Interviewer: The target is the ribosomal protein S18 acetylase RimI from Marininema, possibly just one domain: MPFETRRLQIDKVDTPDLVTLLPIYQSNPTYVNWTEGSLDEHGHLAILQRDWQIAASTSGQHLAAIREKKEDKVIGILEWYDENPTDHYPWLGLLIIHGDEQRKGLGREATEGFISYIKDTTTWRALRIGVLEENHLAQTFWQSLGFIPFEVVEKQFPAGLKRVIKMERQIIS

The starting design is a 66-residue minibinder: RKKKFESEEEARFFEEFIQGLLEAYKRGLFSPEIKRALKSFLDYYKREYGNYSPYADYIRKLLKED

Where does it sit?

Designer: Its first two helices cover a mostly helical site on the target, where Pro16, Leu18, Val19, Leu45 and Trp52 offer nonpolar surface among Asp17, Glu41, His42 and Gln49. All structures and binding effects here are computational predictions, with no experimental measurements behind them.

Interviewer: Each variant mutates the binder and is compared with the current lead, initially the starting design. What does I34P+A37R do?

Designer: In helix 2, Ile34 rests on target Val19, while Ala37 grazes target Leu22, Gln26 and Leu45. Predicted binding is greatly reduced, and no reliable pose emerges. Proline may disrupt the helix and arginine may crowd the interface, but their effects can't be separated.

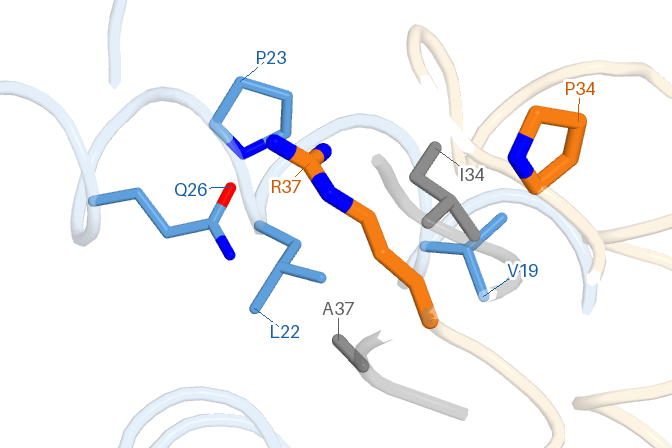
I34P and A37R are overlaid on the earlier pose, with old side chains gray, new ones orange, and target Val19, Leu22, Pro23 and Gln26 blue. Only one of the repeated predictions is pictured each time, with dashes for its possible hydrogen bonds; a bond that most other predictions lack is treated as absent in the text.

Interviewer: What about L29M+F30L?

Designer: In the binder's loop, Leu29 lies against target Thr20 and Phe30 brushes target Val19. Predicted binding is improved, making this the current lead. Met29 lightly touches target Pro16, Asp17 and Thr20, and Leu30 still brushes target Val19. The pose shifts, taking binder Phe13 from target Gln53, Ala56 and Ser57 toward Leu45 and Gln49, so the benefit may come from overall seating.

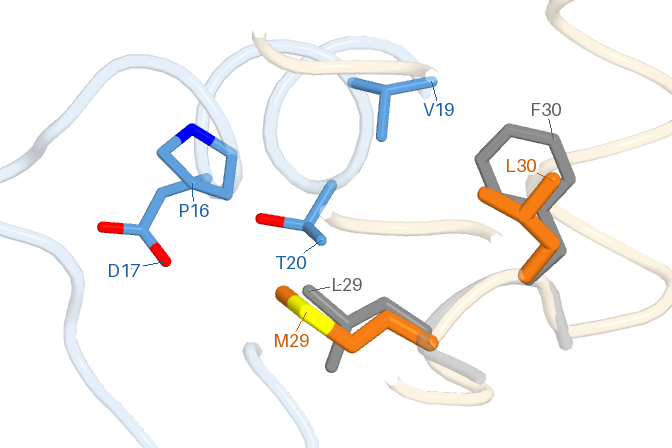
L29M and F30L appear beside target Pro16, Asp17, Val19 and Thr20, with the old binder overlaid on the new pose.

Interviewer: And F13H+A24D?

Designer: In helix 1, Phe13 contacts target Leu45, Gln49 and Trp52, and Ala24 meets target Pro16. Predicted binding is about unchanged, so the lead stays. The pose is different, however: His13 contacts target His136, Leu137 and Thr140, while Asp24 hydrogen-bonds to target Gln143. This therefore says little about tolerance at the original site.

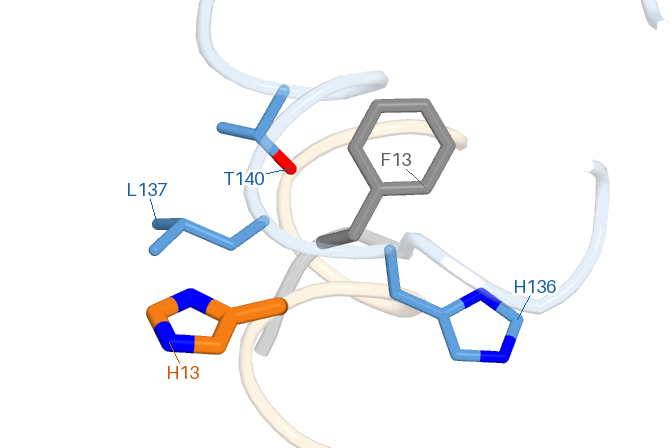
F13H appears beside target His136, Leu137 and Thr140, with the old binder overlaid on the new pose.

Interviewer: How does F13Y+S40A fare?

Designer: Phe13 starts with those same contacts, and Ser40 in helix 2 hydrogen-bonds to target Glu41. The pair is predicted to stabilize the complex and is carried forward. In a shifted pose, Tyr13 lies across target Trp52, Gln53, Ala56 and Ser57, hydrogen-bonding to that alanine's backbone. Ala40 meets target Glu41 and His42, and binder Phe14 gains target Gln49. Tyrosine's hydroxyl may anchor this arrangement, though neither mutation is isolated.

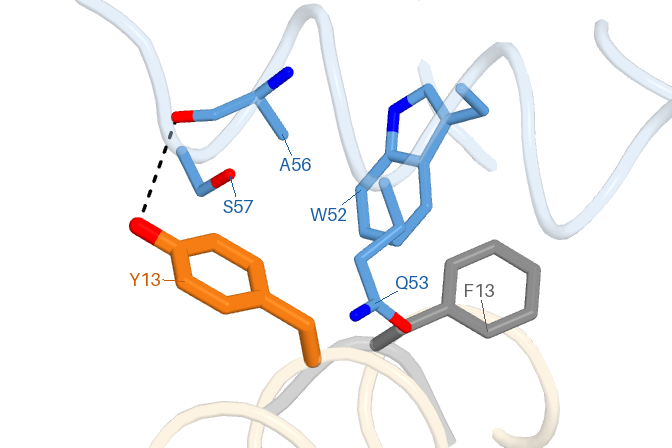
F13Y appears beside target Trp52, Gln53, Ala56 and Ser57, with the old binder overlaid on the new pose.

Interviewer: What happens with E33K+R36K+F41Y?

Designer: Along helix 2, Glu33 grazes target Gln26, Arg36 grazes target Glu41, and Phe41 covers target Leu45, Ala46 and Gln49. Predicted binding is reduced. Lys36 forms a salt bridge with target Glu41, but binder positions 41 and 14 both lose their packing against target Gln49. Perhaps the added hydroxyl fits poorly there.

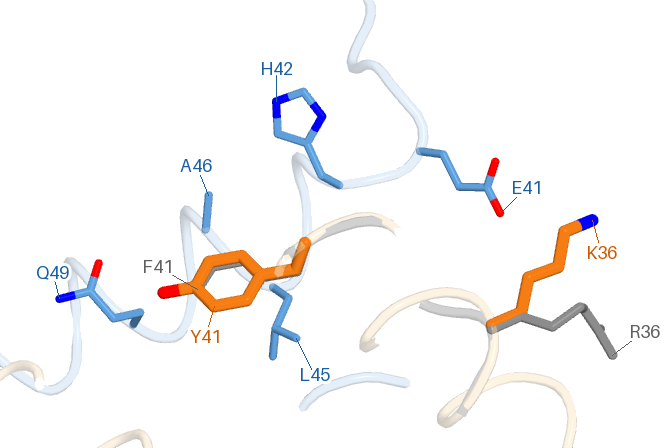
F41Y and R36K are shown with target Glu41, His42, Leu45, Ala46 and Gln49.

Interviewer: And F14Y+R47E+D57V?

Designer: Phe14 in helix 1 leans on target Gln49; Arg47 in helix 2 and Asp57 in helix 3 make no lasting target contact. Predicted binding is essentially unchanged, and the variant isn't kept. Tyr14 retains the contact and the other two gain none, which may explain it.

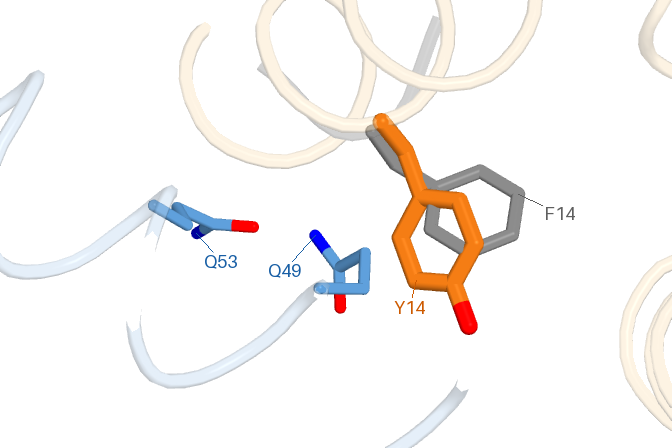
F14Y is shown with target Gln49 and Gln53.

Interviewer: What about F14Y+R36K?

Designer: Phe14 again starts on target Gln49, with Arg36 just reaching target Glu41. This combination is predicted to destabilize the complex. Tyr14 now only skims the glutamine, while Lys36 settles against the glutamate. Both variants containing R36K lose ground, which casts suspicion on it without isolating it.

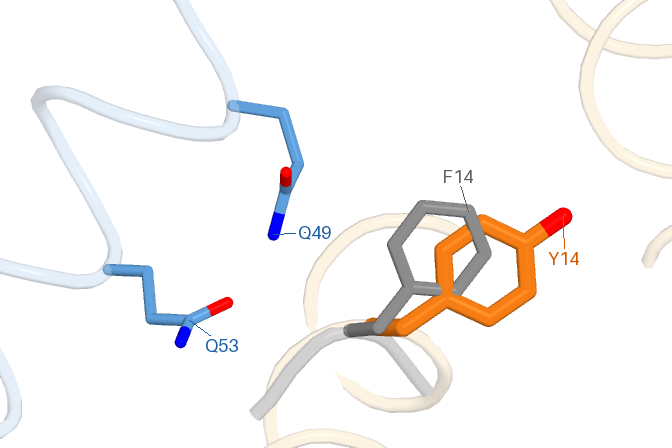
F14Y appears beside target Gln49 and Gln53.

Interviewer: What does E10Q+L38V do?

Designer: Glu10 in helix 1 brushes target Gln53, and Leu38 in helix 2 meets target Leu45. Predicted binding is improved, and both mutations join the current lead. Gln10 and Val38 keep the same partners, so the contacts don't explain the gain.

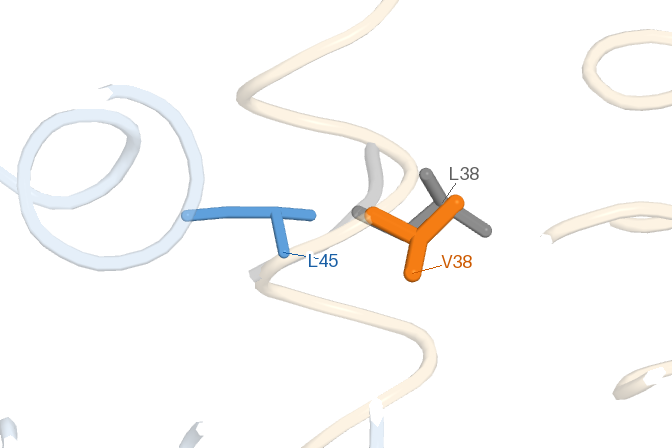
L38V is shown with target Leu45.

Interviewer: How about F17W+F41I+Y45M?

Designer: Phe17 in helix 1 nestles among target Leu18, Leu45, Gln49 and Trp52. Binder Phe41 covers target Leu45, Ala46 and Gln49, and binder Tyr45 grazes target Ala46. Predicted binding is sharply reduced, with no dependable pose. Enlarging one central ring while removing another plausibly spoils their fit around target Leu45.

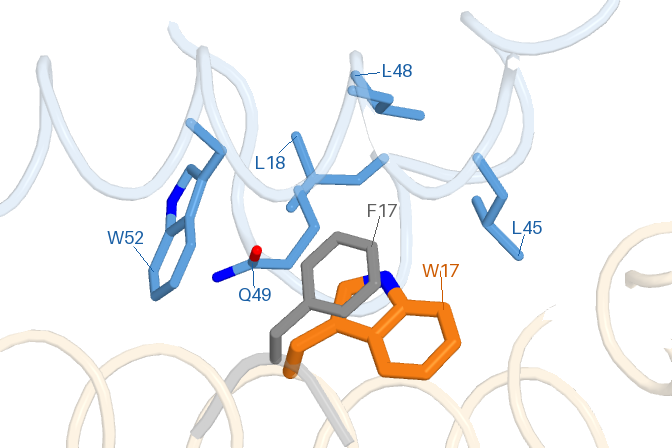
F17W is overlaid on the earlier pose among target Leu18, Leu45, Leu48, Gln49 and Trp52.

Interviewer: And F14L+F41V?

Designer: Both binder rings touch target Gln49, with Phe41 also on target Leu45 and Ala46. The pair is predicted to destabilize the complex severely. No pose is convincing, but smaller aliphatic side chains probably can't replace the rings' broad surfaces.

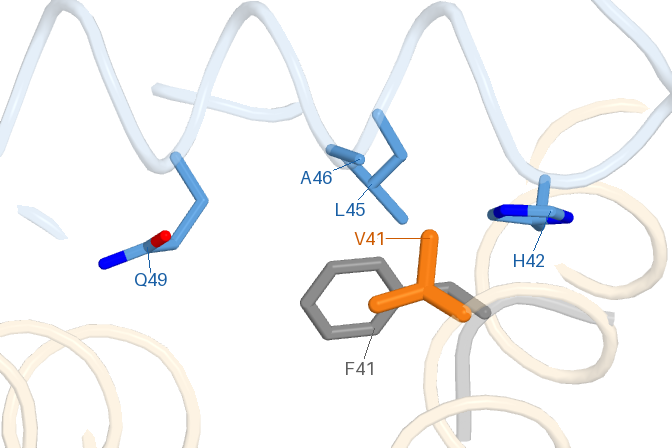
F41V is overlaid on the earlier pose beside target His42, Leu45, Ala46 and Gln49.

Interviewer: What comes of Q19K+I59L+E65A?

Designer: Gln19 in helix 1 and Ile59 and Glu65 in helix 3 have no persistent target contact. Predicted binding is improved, so this becomes the current lead. The replacements make no steady contact either. An effect on helix stability or overall charge is possible, but the interface offers no explanation.

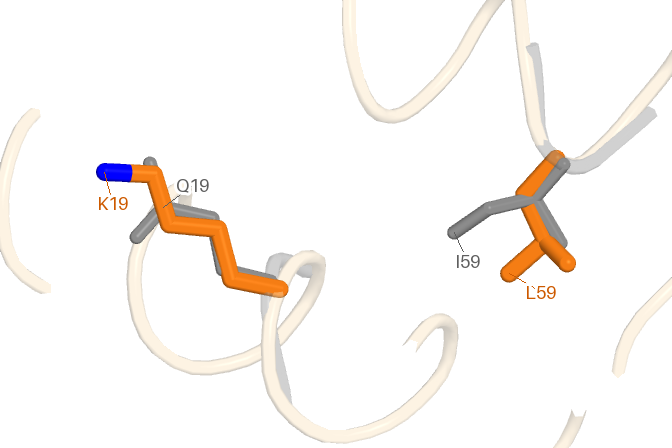
Q19K and I59L are shown, with no target residue close enough to draw.

Interviewer: What about M29R+F41T?

Designer: The binder's Met29 rests on target Asp17, and its Phe41 on target Leu45, Ala46 and Gln49. Here predicted binding is greatly reduced. Arg29 makes a salt bridge with target Asp17. Thr41 hydrogen-bonds to the backbone of target His42 but loses target Ala46 and Gln49. The new polar bonds apparently can't repay the lost aromatic packing.

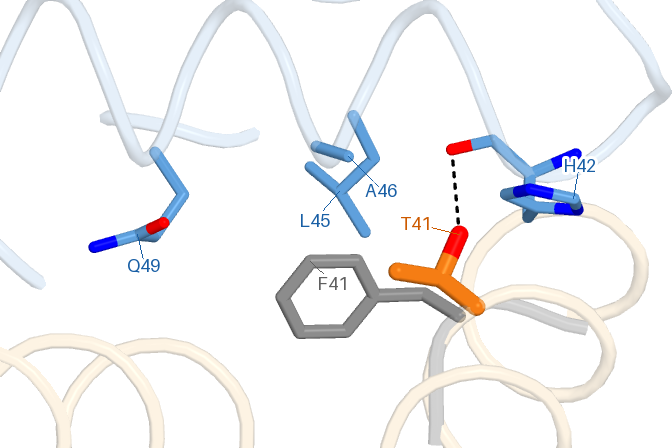
F41T is shown with target His42, Leu45, Ala46 and Gln49.

Interviewer: And F14I+G20V+F41L?

Designer: The binder's Phe14 and Phe41 share target Gln49, while Gly20 in helix 1 skims target Thr15 and Pro16. These mutations are predicted to destabilize the complex strongly. Val20 gains packing against target Thr15 and Leu18, but Ile14 hardly reaches the glutamine, Leu41 loses it, and binder Tyr13 loses its hydrogen bond. Missing rings, added bulk at position 20, or both could be responsible.

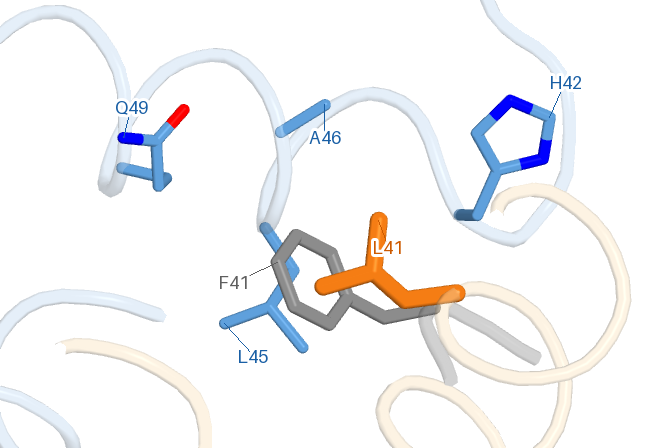
F41L appears beside target His42, Leu45, Ala46 and Gln49.

Interviewer: How does F17L+F41Y fare?

Designer: Binder Phe17 contacts target Leu18, Leu45, Leu48, Gln49 and Trp52, and binder Phe41 covers the adjoining patch. Predicted binding is reduced by a wide margin. Leu17 retains only target Gln49, which binder Tyr41 and Phe14 both lose. Leucine seems too small to span this hydrophobic surface, and Tyr41 may add to the cost.

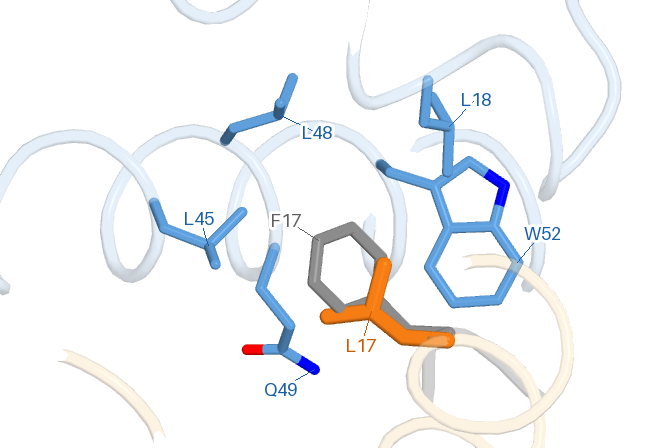
F17L is shown among target Leu18, Leu45, Leu48, Gln49 and Trp52.

Interviewer: What happens with F14Y+A24V+R27M?

Designer: Along helix 1, Phe14 meets target Gln49, Ala24 brushes target Pro16 and Val19, and Arg27 lies against that proline. Predicted binding is heavily reduced, and the binder has no reliable placement. Valine may crowd position 24, or losing arginine's charge near target Asp17 may matter.

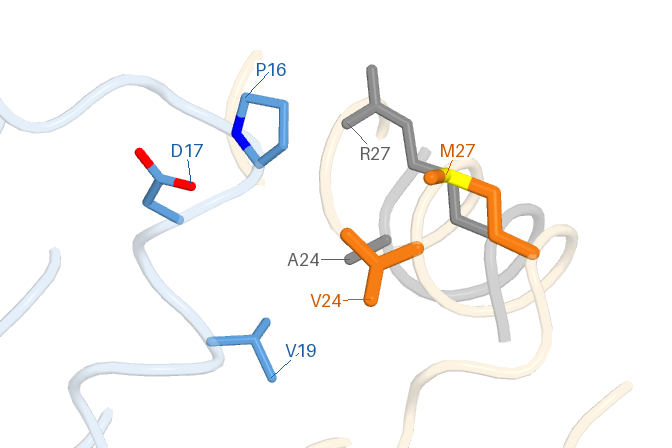
A24V and R27M are overlaid on the earlier pose beside target Pro16, Asp17 and Val19.

Interviewer: And F14L+F17Y+A24L?

Designer: The binder's Phe14 touches target Gln49, its Phe17 sits among the target's leucines and Trp52, and its Ala24 grazes target Pro16 and Val19. The variant is predicted to destabilize the complex greatly, leaving no trustworthy pose. A lost ring, a buried hydroxyl and crowding at position 24 are all plausible causes.

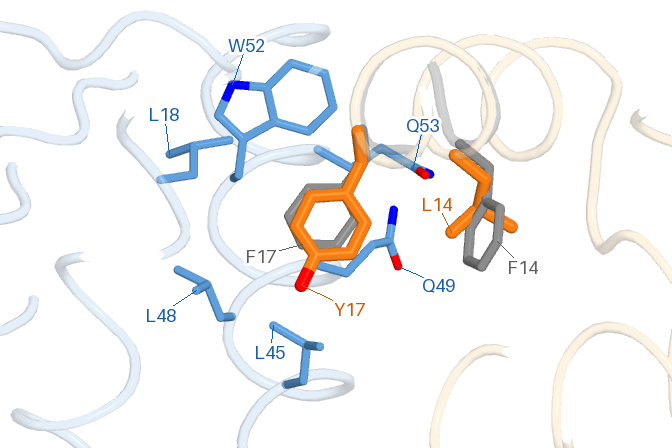
F17Y and F14L are overlaid on the earlier pose near target Leu18, Leu45, Gln49 and Trp52.

Interviewer: What does E23N+M29I do?

Designer: Glu23 in helix 1 rests on target Pro16, and the loop's Met29 on target Asp17. Predicted binding is about the same, so the lead stands. Asn23 keeps its contact, Ile29 touches only lightly, and binder Arg27 trades packing against target Pro16 for a salt bridge with target Asp17. These small changes may balance out.

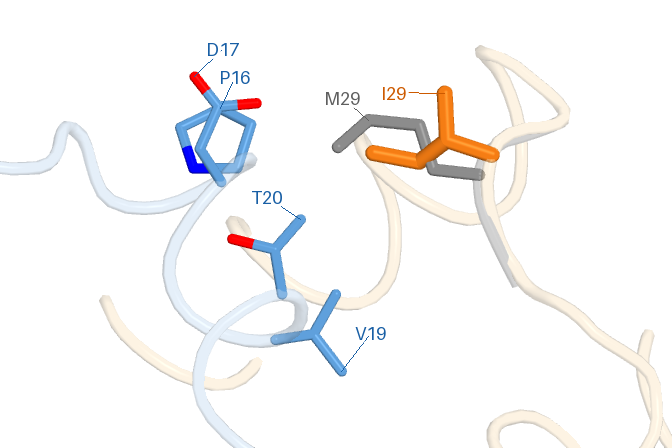
M29I is shown with target Pro16, Asp17, Val19 and Thr20.

Interviewer: How about Y13R+A24S?

Designer: Binder Tyr13 spans target Trp52, Gln53, Ala56 and Ser57, while binder Ala24 skims target Pro16 and Val19. The pair leaves predicted binding roughly unchanged and isn't adopted. Arg13 preserves most of the packing and the hydrogen bond to the backbone of target Ala56, and Ser24 bonds to the backbone of target Pro16. A long hydrogen-bond donor can apparently stand in for tyrosine.

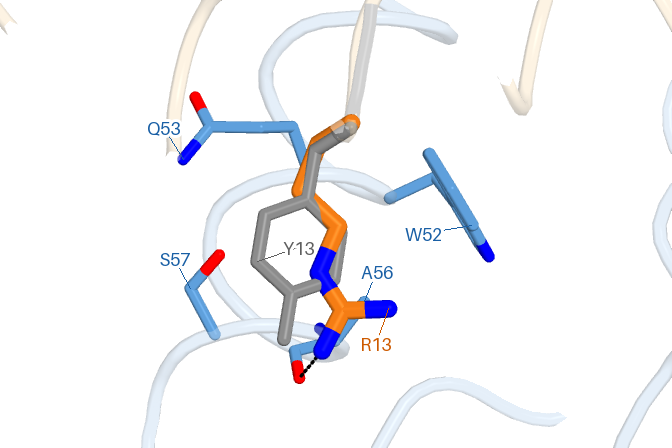
Y13R is shown with target Trp52, Gln53, Ala56 and Ser57.

Interviewer: And F14Y+E23R?

Designer: The binder's Phe14 lies on target Gln49 and its Glu23 on target Pro16. Predicted binding is reduced. Arg23 keeps the proline contact, while Tyr14 only grazes the glutamine. Looser packing or the charge reversal may contribute; F14Y was tolerated in another combination, so it can't take sole blame.

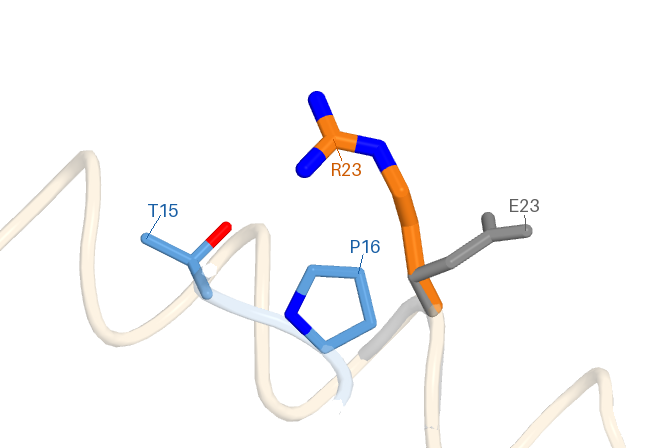
E23R is shown with target Thr15 and Pro16.

Interviewer: Which design is best overall?

Designer: The one carrying E10Q+F13Y+Q19K+L29M+F30L+L38V+S40A+I59L+E65A. Its predicted binding is greatly improved over the start, and its interface is modelled with confidence: RKKKFESEEQARYFEEFIKGLLEAYKRGMLSPEIKRAVKAFLDYYKREYGNYSPYADYLRKLLKAD

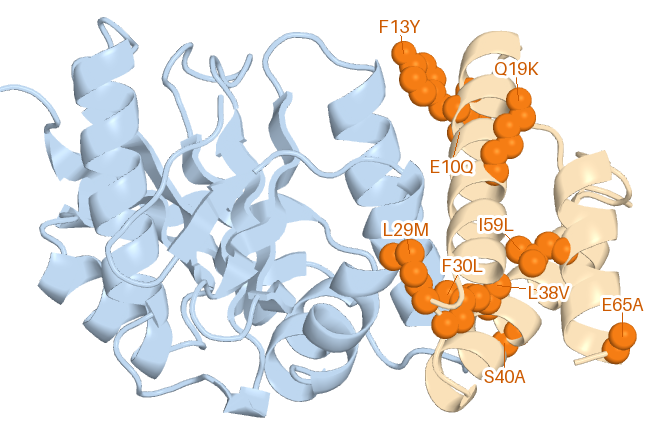
The final complex shows the target in pale blue and the binder in pale orange, with side chains that differ from the start as orange spheres.

Interviewer: What does this target want from a binder?

Designer: The predictions favor phenylalanines at binder positions 17 and 41, covering the surface around target Leu45 and Gln49, supported by a ring at 14, preferably phenylalanine too. Position 13 suits tyrosine or arginine, which can lie on target Trp52 and hydrogen-bond to the backbone of target Ala56. Around that core, the favored binder has Leu21 and Leu30 on target Val19, Ile34 on target Leu22, Val38 on target Leu45, and Ala40 and Tyr44 on target His42.

Because the mutations come in groups, individual preferences remain inferences. Still, the predictions argue for keeping binder positions 20 and 24 small, avoiding proline at 34, and not trading central aromatic packing for a peripheral salt bridge.